Engineer: The target is the putative mRNA interferase YoeB from Mucilaginibacter: MEVIYRIIFYKEAQKDIEHWQKSGNKQAIKKISDIVEALQRNPYSKSPGDPEKLKYTDGYSRRIDRKNRITYEINDMAKEVIIFSMRGHYDDK

The starting binder is a nanobody, numbered sequentially along its chain: EVQLVESGGGLVQAGGSLRLSCVASGIIRSLKFMAWYRQPPGNERDWVATILIEDTFYADSVKGRFTVSRDNAKNTLYLQMNSLEPEDTATYYCWDFHSSIWGQGTLVTVSS

The two are predicted to dock like this:
Amino acid sequence: MEVIYRIIFYKEAQKDIEHWQKSGNKQAIKKISDIVEALQRNPYSKSPGDPEKLKYTDGYSRRIDRKNRITYEINDMAKEVIIFSMRGHYDDK
Amino acid sequence: EVQLVESGGGLVQAGGSLRLSCVASGIIRSLKFMAWYRQPPGNERDWVATILIEDTFYADSVKGRFTVSRDNAKNTLYLQMNSLEPEDTATYYCWDFHSSIWGQGTLVTVSS
């Protein structure tokens, strides 16, 4: 049976969606949609976006473009992926 | 190829309501990643609303008044517009993320 994860966009990720929509950057918007679809189907997949495990949290990231990554956590018990942000690079806190 | 056809625009008085439709044809994956934009007369195209999978997002100017929905069986995306204001006057376009295709637009005119 297929397993589908629910995607949850936290507040910062919601602001980032608005940013991308206003930007008109079609390549980034398409990449984000491909990543989110992949997370919904299998959050542990190896593509797209060169997934990486984050150093200091239980989260992951995937590359949108040279300057931007999507960050998320996976809750396997609830079958949920929580997306925290879609702008900037994680390590520049 | 993907084609998008908007309809449902027209003249409405302030405070009124309209429902716009965007019918998708051709090979389209599921209407999971779609948006509405609008272009007011003499201005640039502005973002209105987005649907990502099951979630909807709205520009501040339309929150609480506009609602996006879809009917996958009809390959149709909807924009329900309530409490319309003259500033909502624009040509409204639907847009598909994956194909980067725009529809032809449908004109909404809100009179005071």

Analyst: All structures and binding effects here are computed predictions, not measurements.

Engineer: The binder's H98, in CDR3, lies against the target's S33 and hydrogen-bonds to D34. How does H98→Q alter recognition?

Analyst: Predicted recognition is about the same, so the starting design stays. Q98 only grazes target D34. Binder K32 trades its hydrogen bond to target Q40 for a salt bridge with E37, which binder R29 gives up, and binder F33 leaves target V36. The gain may offset the losses.

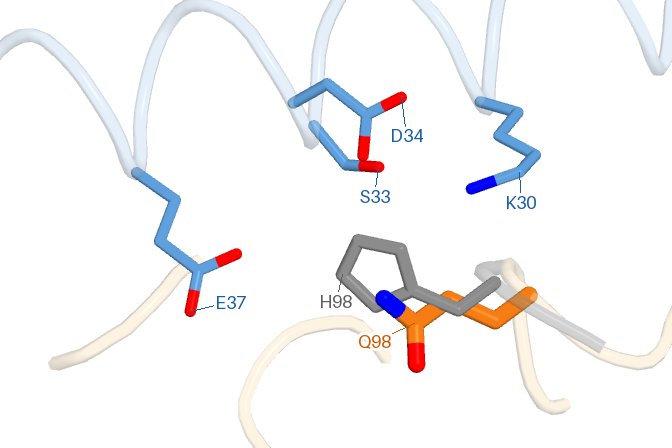
H98→Q near target S33, D34 and E37, with the old side chain gray, the new one orange and target residues blue. The close-ups each come from a single predicted structure, whose polar contacts are dashed; the discussion ignores those that don't recur across predictions.

Engineer: In CDR2, binder L52 rests on the target's F9 and I17. Does L52→H strengthen the hold?

Analyst: No, predicted binding gets much weaker, and the mutant has no reliable pose. A polar imidazole probably suits these two hydrophobic side chains poorly.

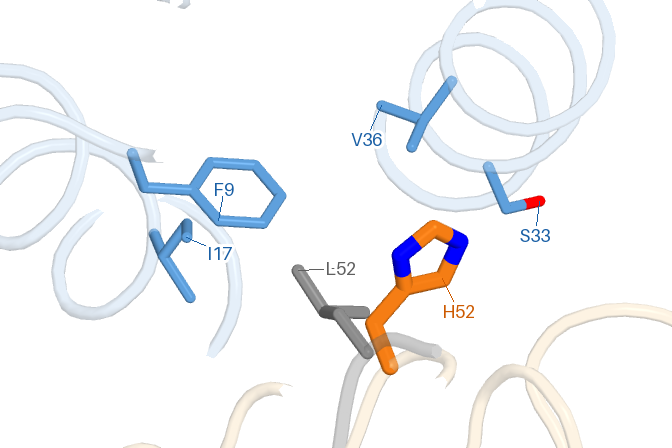
L52→H laid onto the earlier design's pose, with target F9, I17, S33 and V36.

Engineer: Binder K32, in CDR1, hydrogen-bonds to target Q40. What does K32→T do to binding?

Analyst: It sharply weakens predicted binding, leaving no dependable complex to inspect. Threonine is likely too short to reach target Q40, and it removes a positive charge near the acidic E37.

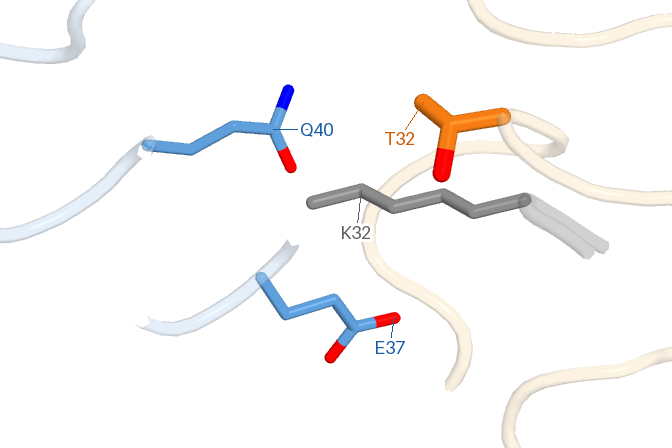
K32→T beside target E37 and Q40.

Engineer: Binder F57, in CDR2, covers the target's F9, Q14 and I17. Does F57→Y tighten or loosen the modelled complex?

Analyst: It loosens it greatly, and the binder's placement becomes uncertain. The only addition is a hydroxyl, so the site may lack either room or a hydrogen-bond partner for it.

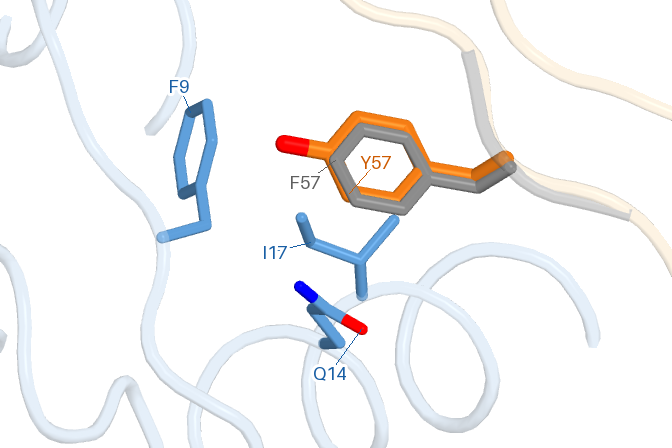
F57→Y laid onto the earlier design's pose, with target F9, Q14 and I17.

Engineer: What does F57→I, at that same patch, do to affinity?

Analyst: It lowers predicted affinity steeply, with no trustworthy pose. Hydrophobicity alone seems insufficient: a short, branched side chain probably cannot cover what the flat ring does.

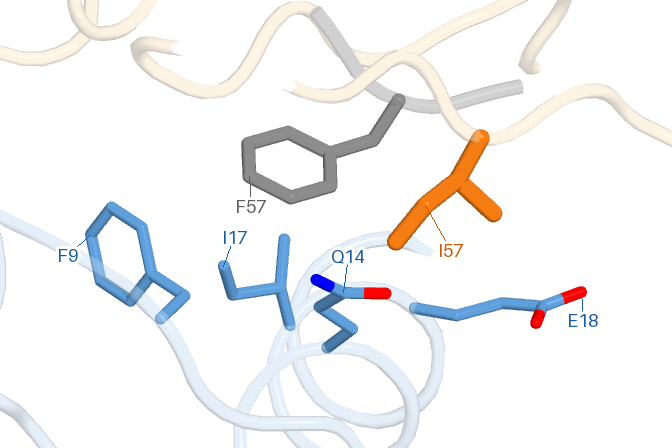
F57→I with target F9, Q14, I17 and E18.

Engineer: Binder I53, also in CDR2, touches I7 on a target strand. How does I53→F alter recognition?

Analyst: Predicted recognition worsens greatly, and no convincing arrangement emerges. The larger, rigid ring may not fit where isoleucine sits.

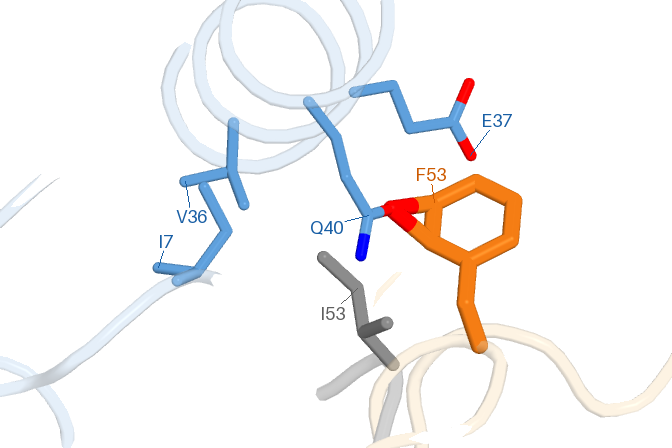
I53→F with target I7, V36, E37 and Q40.

Engineer: Back to the binder's ring over target F9, Q14 and I17. Does F57→S strengthen the hold?

Analyst: No, binding is predicted to be far weaker, with the pose unresolved. Small, polar serine would presumably leave that largely hydrophobic patch uncovered.

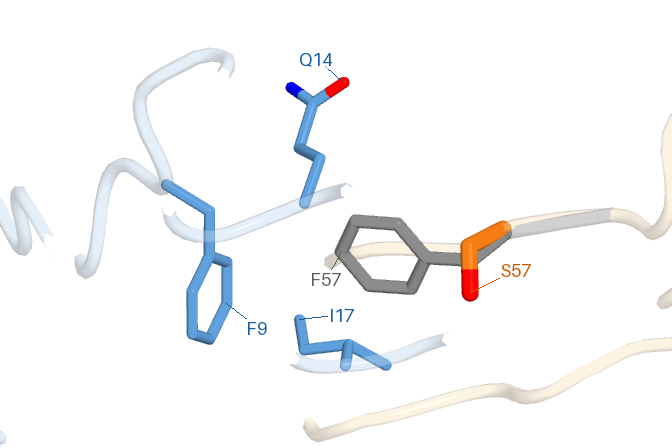
F57→S laid onto the earlier design's pose, with target F9, Q14 and I17.

Engineer: And what does F57→R do to binding there?

Analyst: It badly weakens predicted binding, again without a credible pose. Arginine has length but brings a charge to a mostly nonpolar surface. All four replacements suggest a need for phenylalanine's particular shape and lack of polarity.

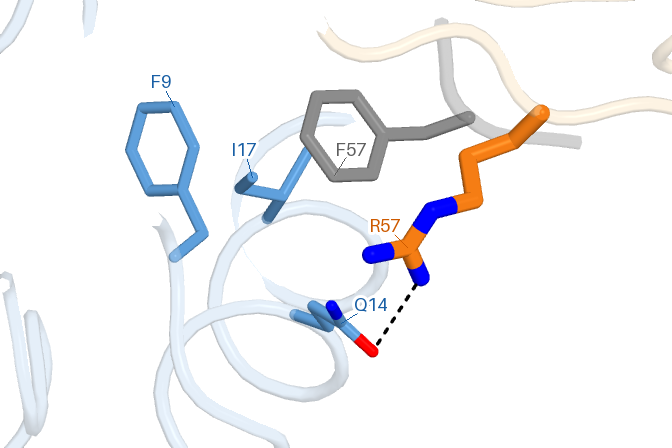
F57→R with target F9, Q14 and I17.

Engineer: In CDR3, binder F97 sits against I29 and S33 on a target helix. Does F97→M tighten or loosen the modelled complex?

Analyst: It tightens it considerably, and this mutant becomes the best design so far. M97 meets the same two target residues, so the contacts alone don't explain the gain. A flexible, unbranched chain may settle against the helix better than a rigid ring.

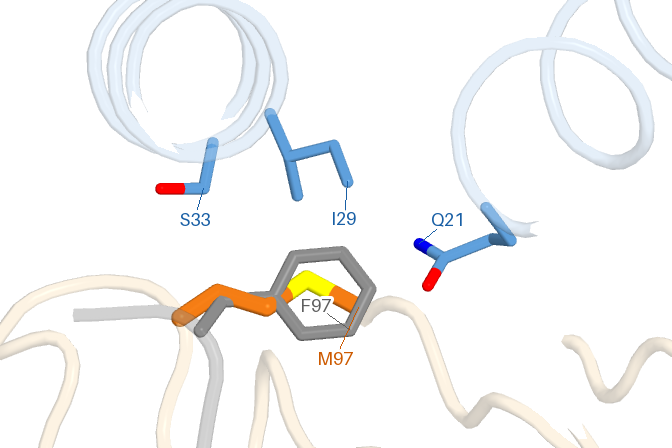
F97→M with target Q21, I29 and S33.

Engineer: With M97 in place, binder H98 touches and hydrogen-bonds to the target's S33, D34 and E37. What does H98→Y do to affinity?

Analyst: It lowers predicted affinity a great deal, and the docking becomes unreliable. Tyrosine is probably too bulky to reproduce those bonds, whereas glutamine, polar and nearer histidine's size, is tolerated in the starting design.

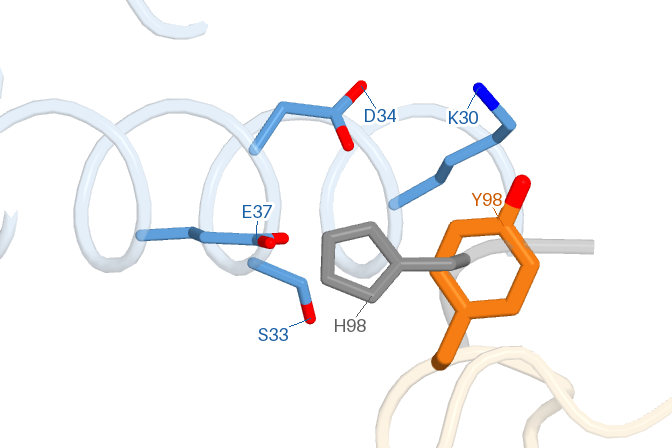
H98→Y with target K30, S33, D34 and E37.

Engineer: Binder W95, in CDR3, leans on the target's K26 and I29. How does W95→Y alter recognition?

Analyst: Predicted recognition improves, and Y95 joins M97 in the best design so far. Tyrosine only brushes those two residues, so added contact isn't the explanation. A smaller ring might let its neighbours seat more comfortably.

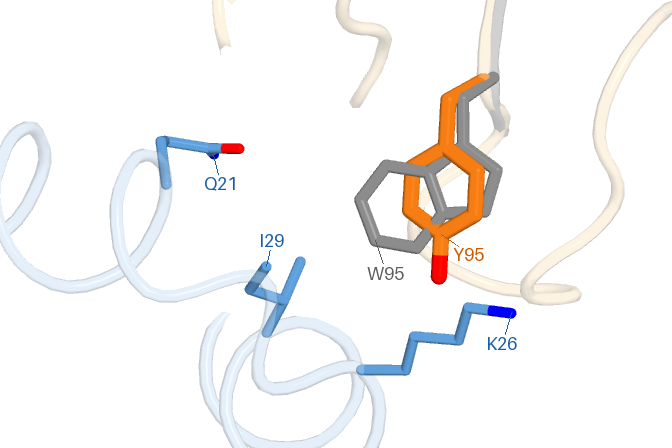
W95→Y with target Q21, K26 and I29.

Engineer: Binder L52 still rests on target F9 and I17. Does L52→Y strengthen the hold?

Analyst: No, predicted binding stays roughly where it was, and leucine is kept. Y52 retains both contacts and reaches target V36. However, binder D55 and F57 lose target F9, with F57 gaining E18, and binder Y37 loses a hydrogen bond to target Q21. Binder K32 also nears the like-charged target R41. The large ring seems to supply packing at its neighbours' expense.

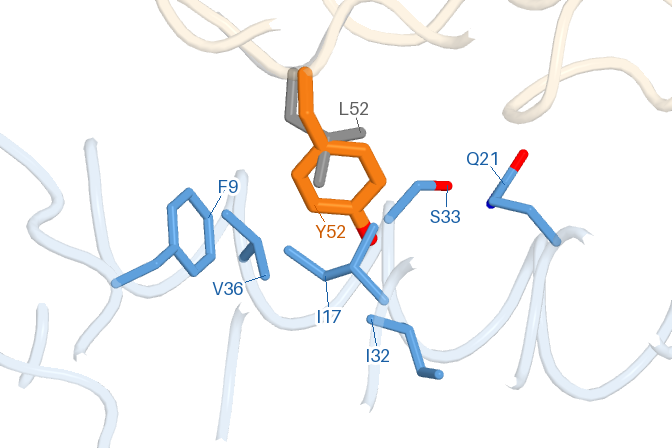
L52→Y with target F9, I17, Q21, I32, S33 and V36.

Engineer: What does L52→S, facing the same pair, do to binding?

Analyst: It greatly weakens predicted binding. The binder adopts a different pose, where S52 touches and hydrogen-bonds to target S33. As with histidine, the likely problem is too little nonpolar surface for target F9 and I17, something tyrosine's ring can still provide.

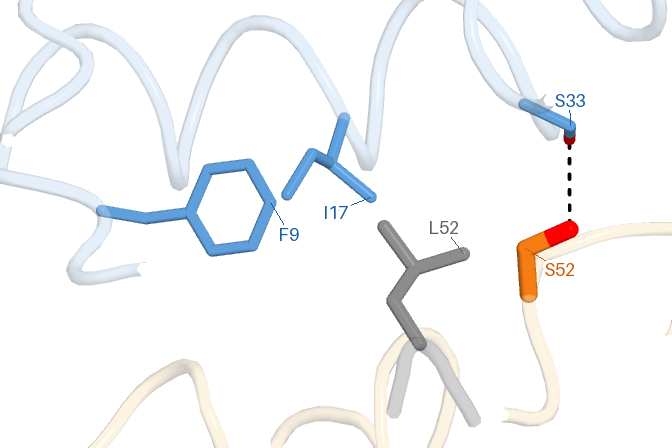
L52→S with target F9, I17 and S33.

Engineer: Binder D55, in CDR2, lies against target F9. Does D55→N tighten or loosen the modelled complex?

Analyst: Neither to any notable degree, so aspartate stays. N55 keeps that contact and adds a hydrogen bond to the backbone of target I7. The bond may gain little because it replaces similar bonds to water.

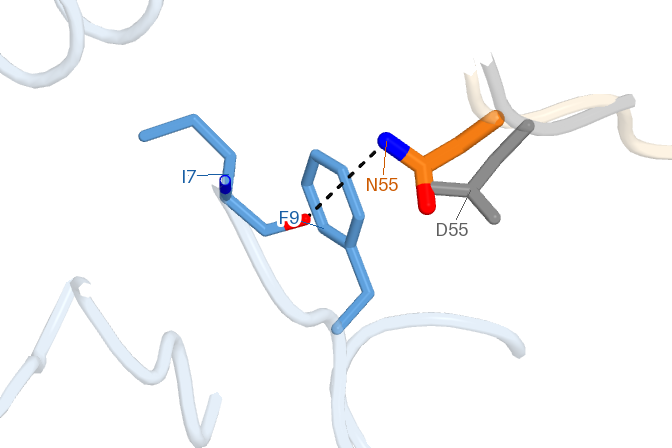
D55→N with target I7 and F9.

Engineer: What does L52→I, again opposite target F9 and I17, do to affinity?

Analyst: It raises predicted affinity, and I52 is carried forward with Y95 and M97. Its target partners are unchanged. Isoleucine keeps leucine's size and hydrophobicity but branches closer to the backbone, which may give a snugger fit.

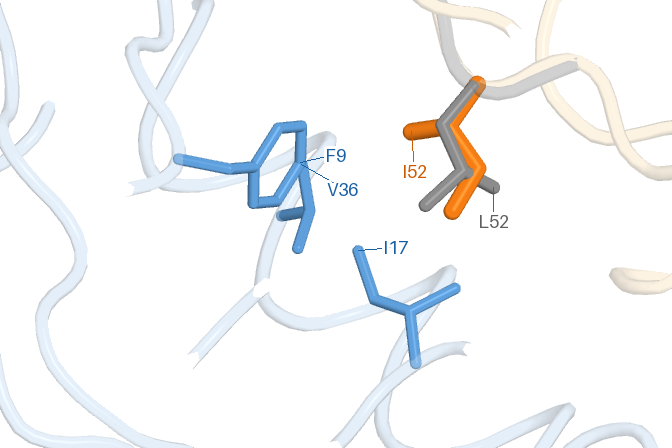
L52→I with target F9, I17 and V36.

Engineer: Binder M97 contacts the target's I29 and S33. How does M97→V alter recognition?

Analyst: Predicted recognition worsens sharply, so methionine stays. V97 keeps target I29 but exchanges S33 for K30. In the binder's framework, Y37 loses both hydrogen bonds to target Q21, while W47 gains one to Q21 and D60 forms a salt bridge with target K22. Valine probably lacks the reach, shifting the interface. This position seems to favor both length and flexibility.

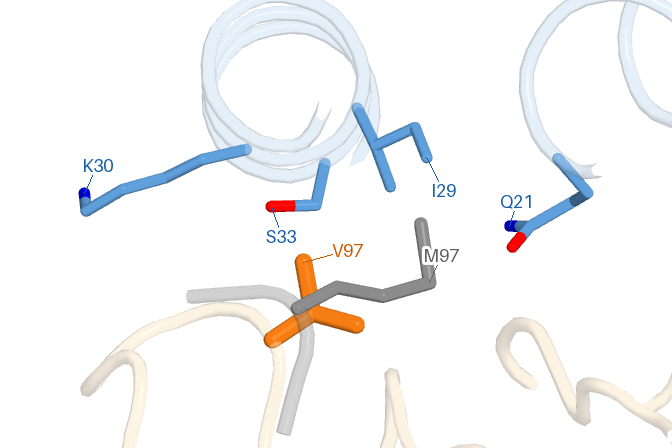
M97→V with target Q21, I29, K30 and S33.

Engineer: Binder F33, in CDR1, spans the target's S33, V36 and E37. Does F33→L strengthen the hold?

Analyst: No, predicted binding gets much weaker, and phenylalanine stays. L33 keeps target S33 and E37 but loses V36, which binder I53 picks up. Binder H98 also loses its packing against target S33 and D34 and its hydrogen bond to S33. The ring likely both covers the helix and helps position CDR3.

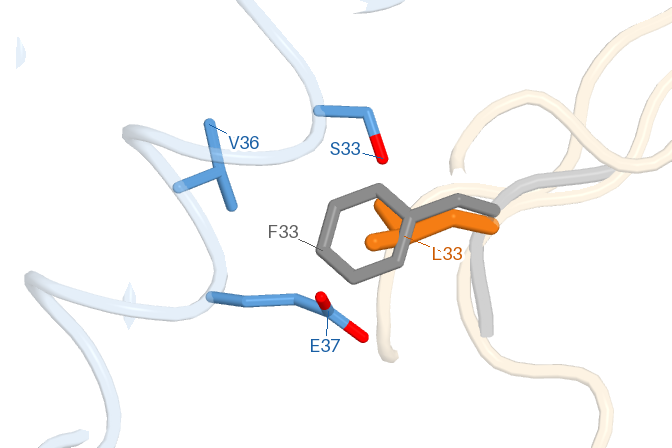
F33→L with target S33, V36 and E37.

Engineer: Which design is best overall?

Analyst: The one combining L52→I, W95→Y and F97→M. It is predicted to bind far better than the starting design, with a confidently modelled interface. Its sequence is: EVQLVESGGGLVQAGGSLRLSCVASGIIRSLKFMAWYRQPPGNERDWVATIIIEDTFYADSVKGRFTVSRDNAKNTLYLQMNSLEPEDTATYYCYDMHSSIWGQGTLVTVSS

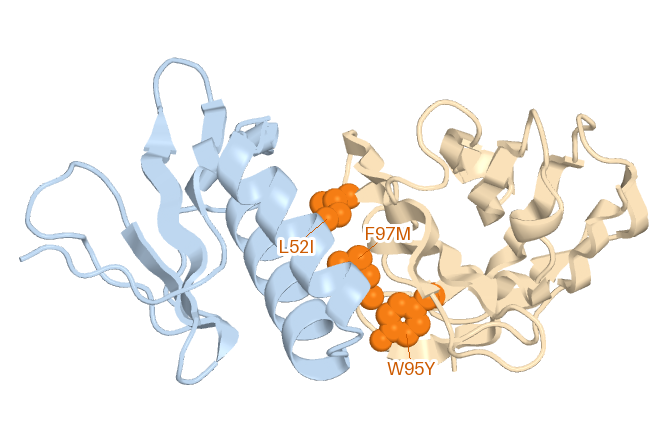
The whole final complex, with the target pale blue, the binder pale orange and side chains that differ from the start as orange spheres.

Engineer: What does this target want from a binder?

Analyst: The predictions favor closely fitted hydrophobic side chains over the target's I7, F9 and I17. In the binder's CDR2, that means phenylalanine at 57 and isoleucine at 52 and 53. Position 55 accepts aspartate or asparagine.

Along the target helix from K26 to Q40, they favor the binder's F33 ring, a flexible methionine at 97 and tyrosine over tryptophan at 95. Polar contacts flank this packing: binder K32 reaches target Q40, and binder H98 bonds to target S33, D34 and E37. The binder's framework also takes part, with Y37 and T50 hydrogen-bonding to target Q21 and W47 lying against E18, Q21 and K22, though no mutant tests those positions directly.

In the binder, the predictions argue against replacing F57, putting serine or histidine at 52, adding bulky rings at 53 or 98, and shortening the side chains at 32, 33 or 97. They favor refining the fit of existing contacts, since none of the retained changes gives its residue a new partner on the target.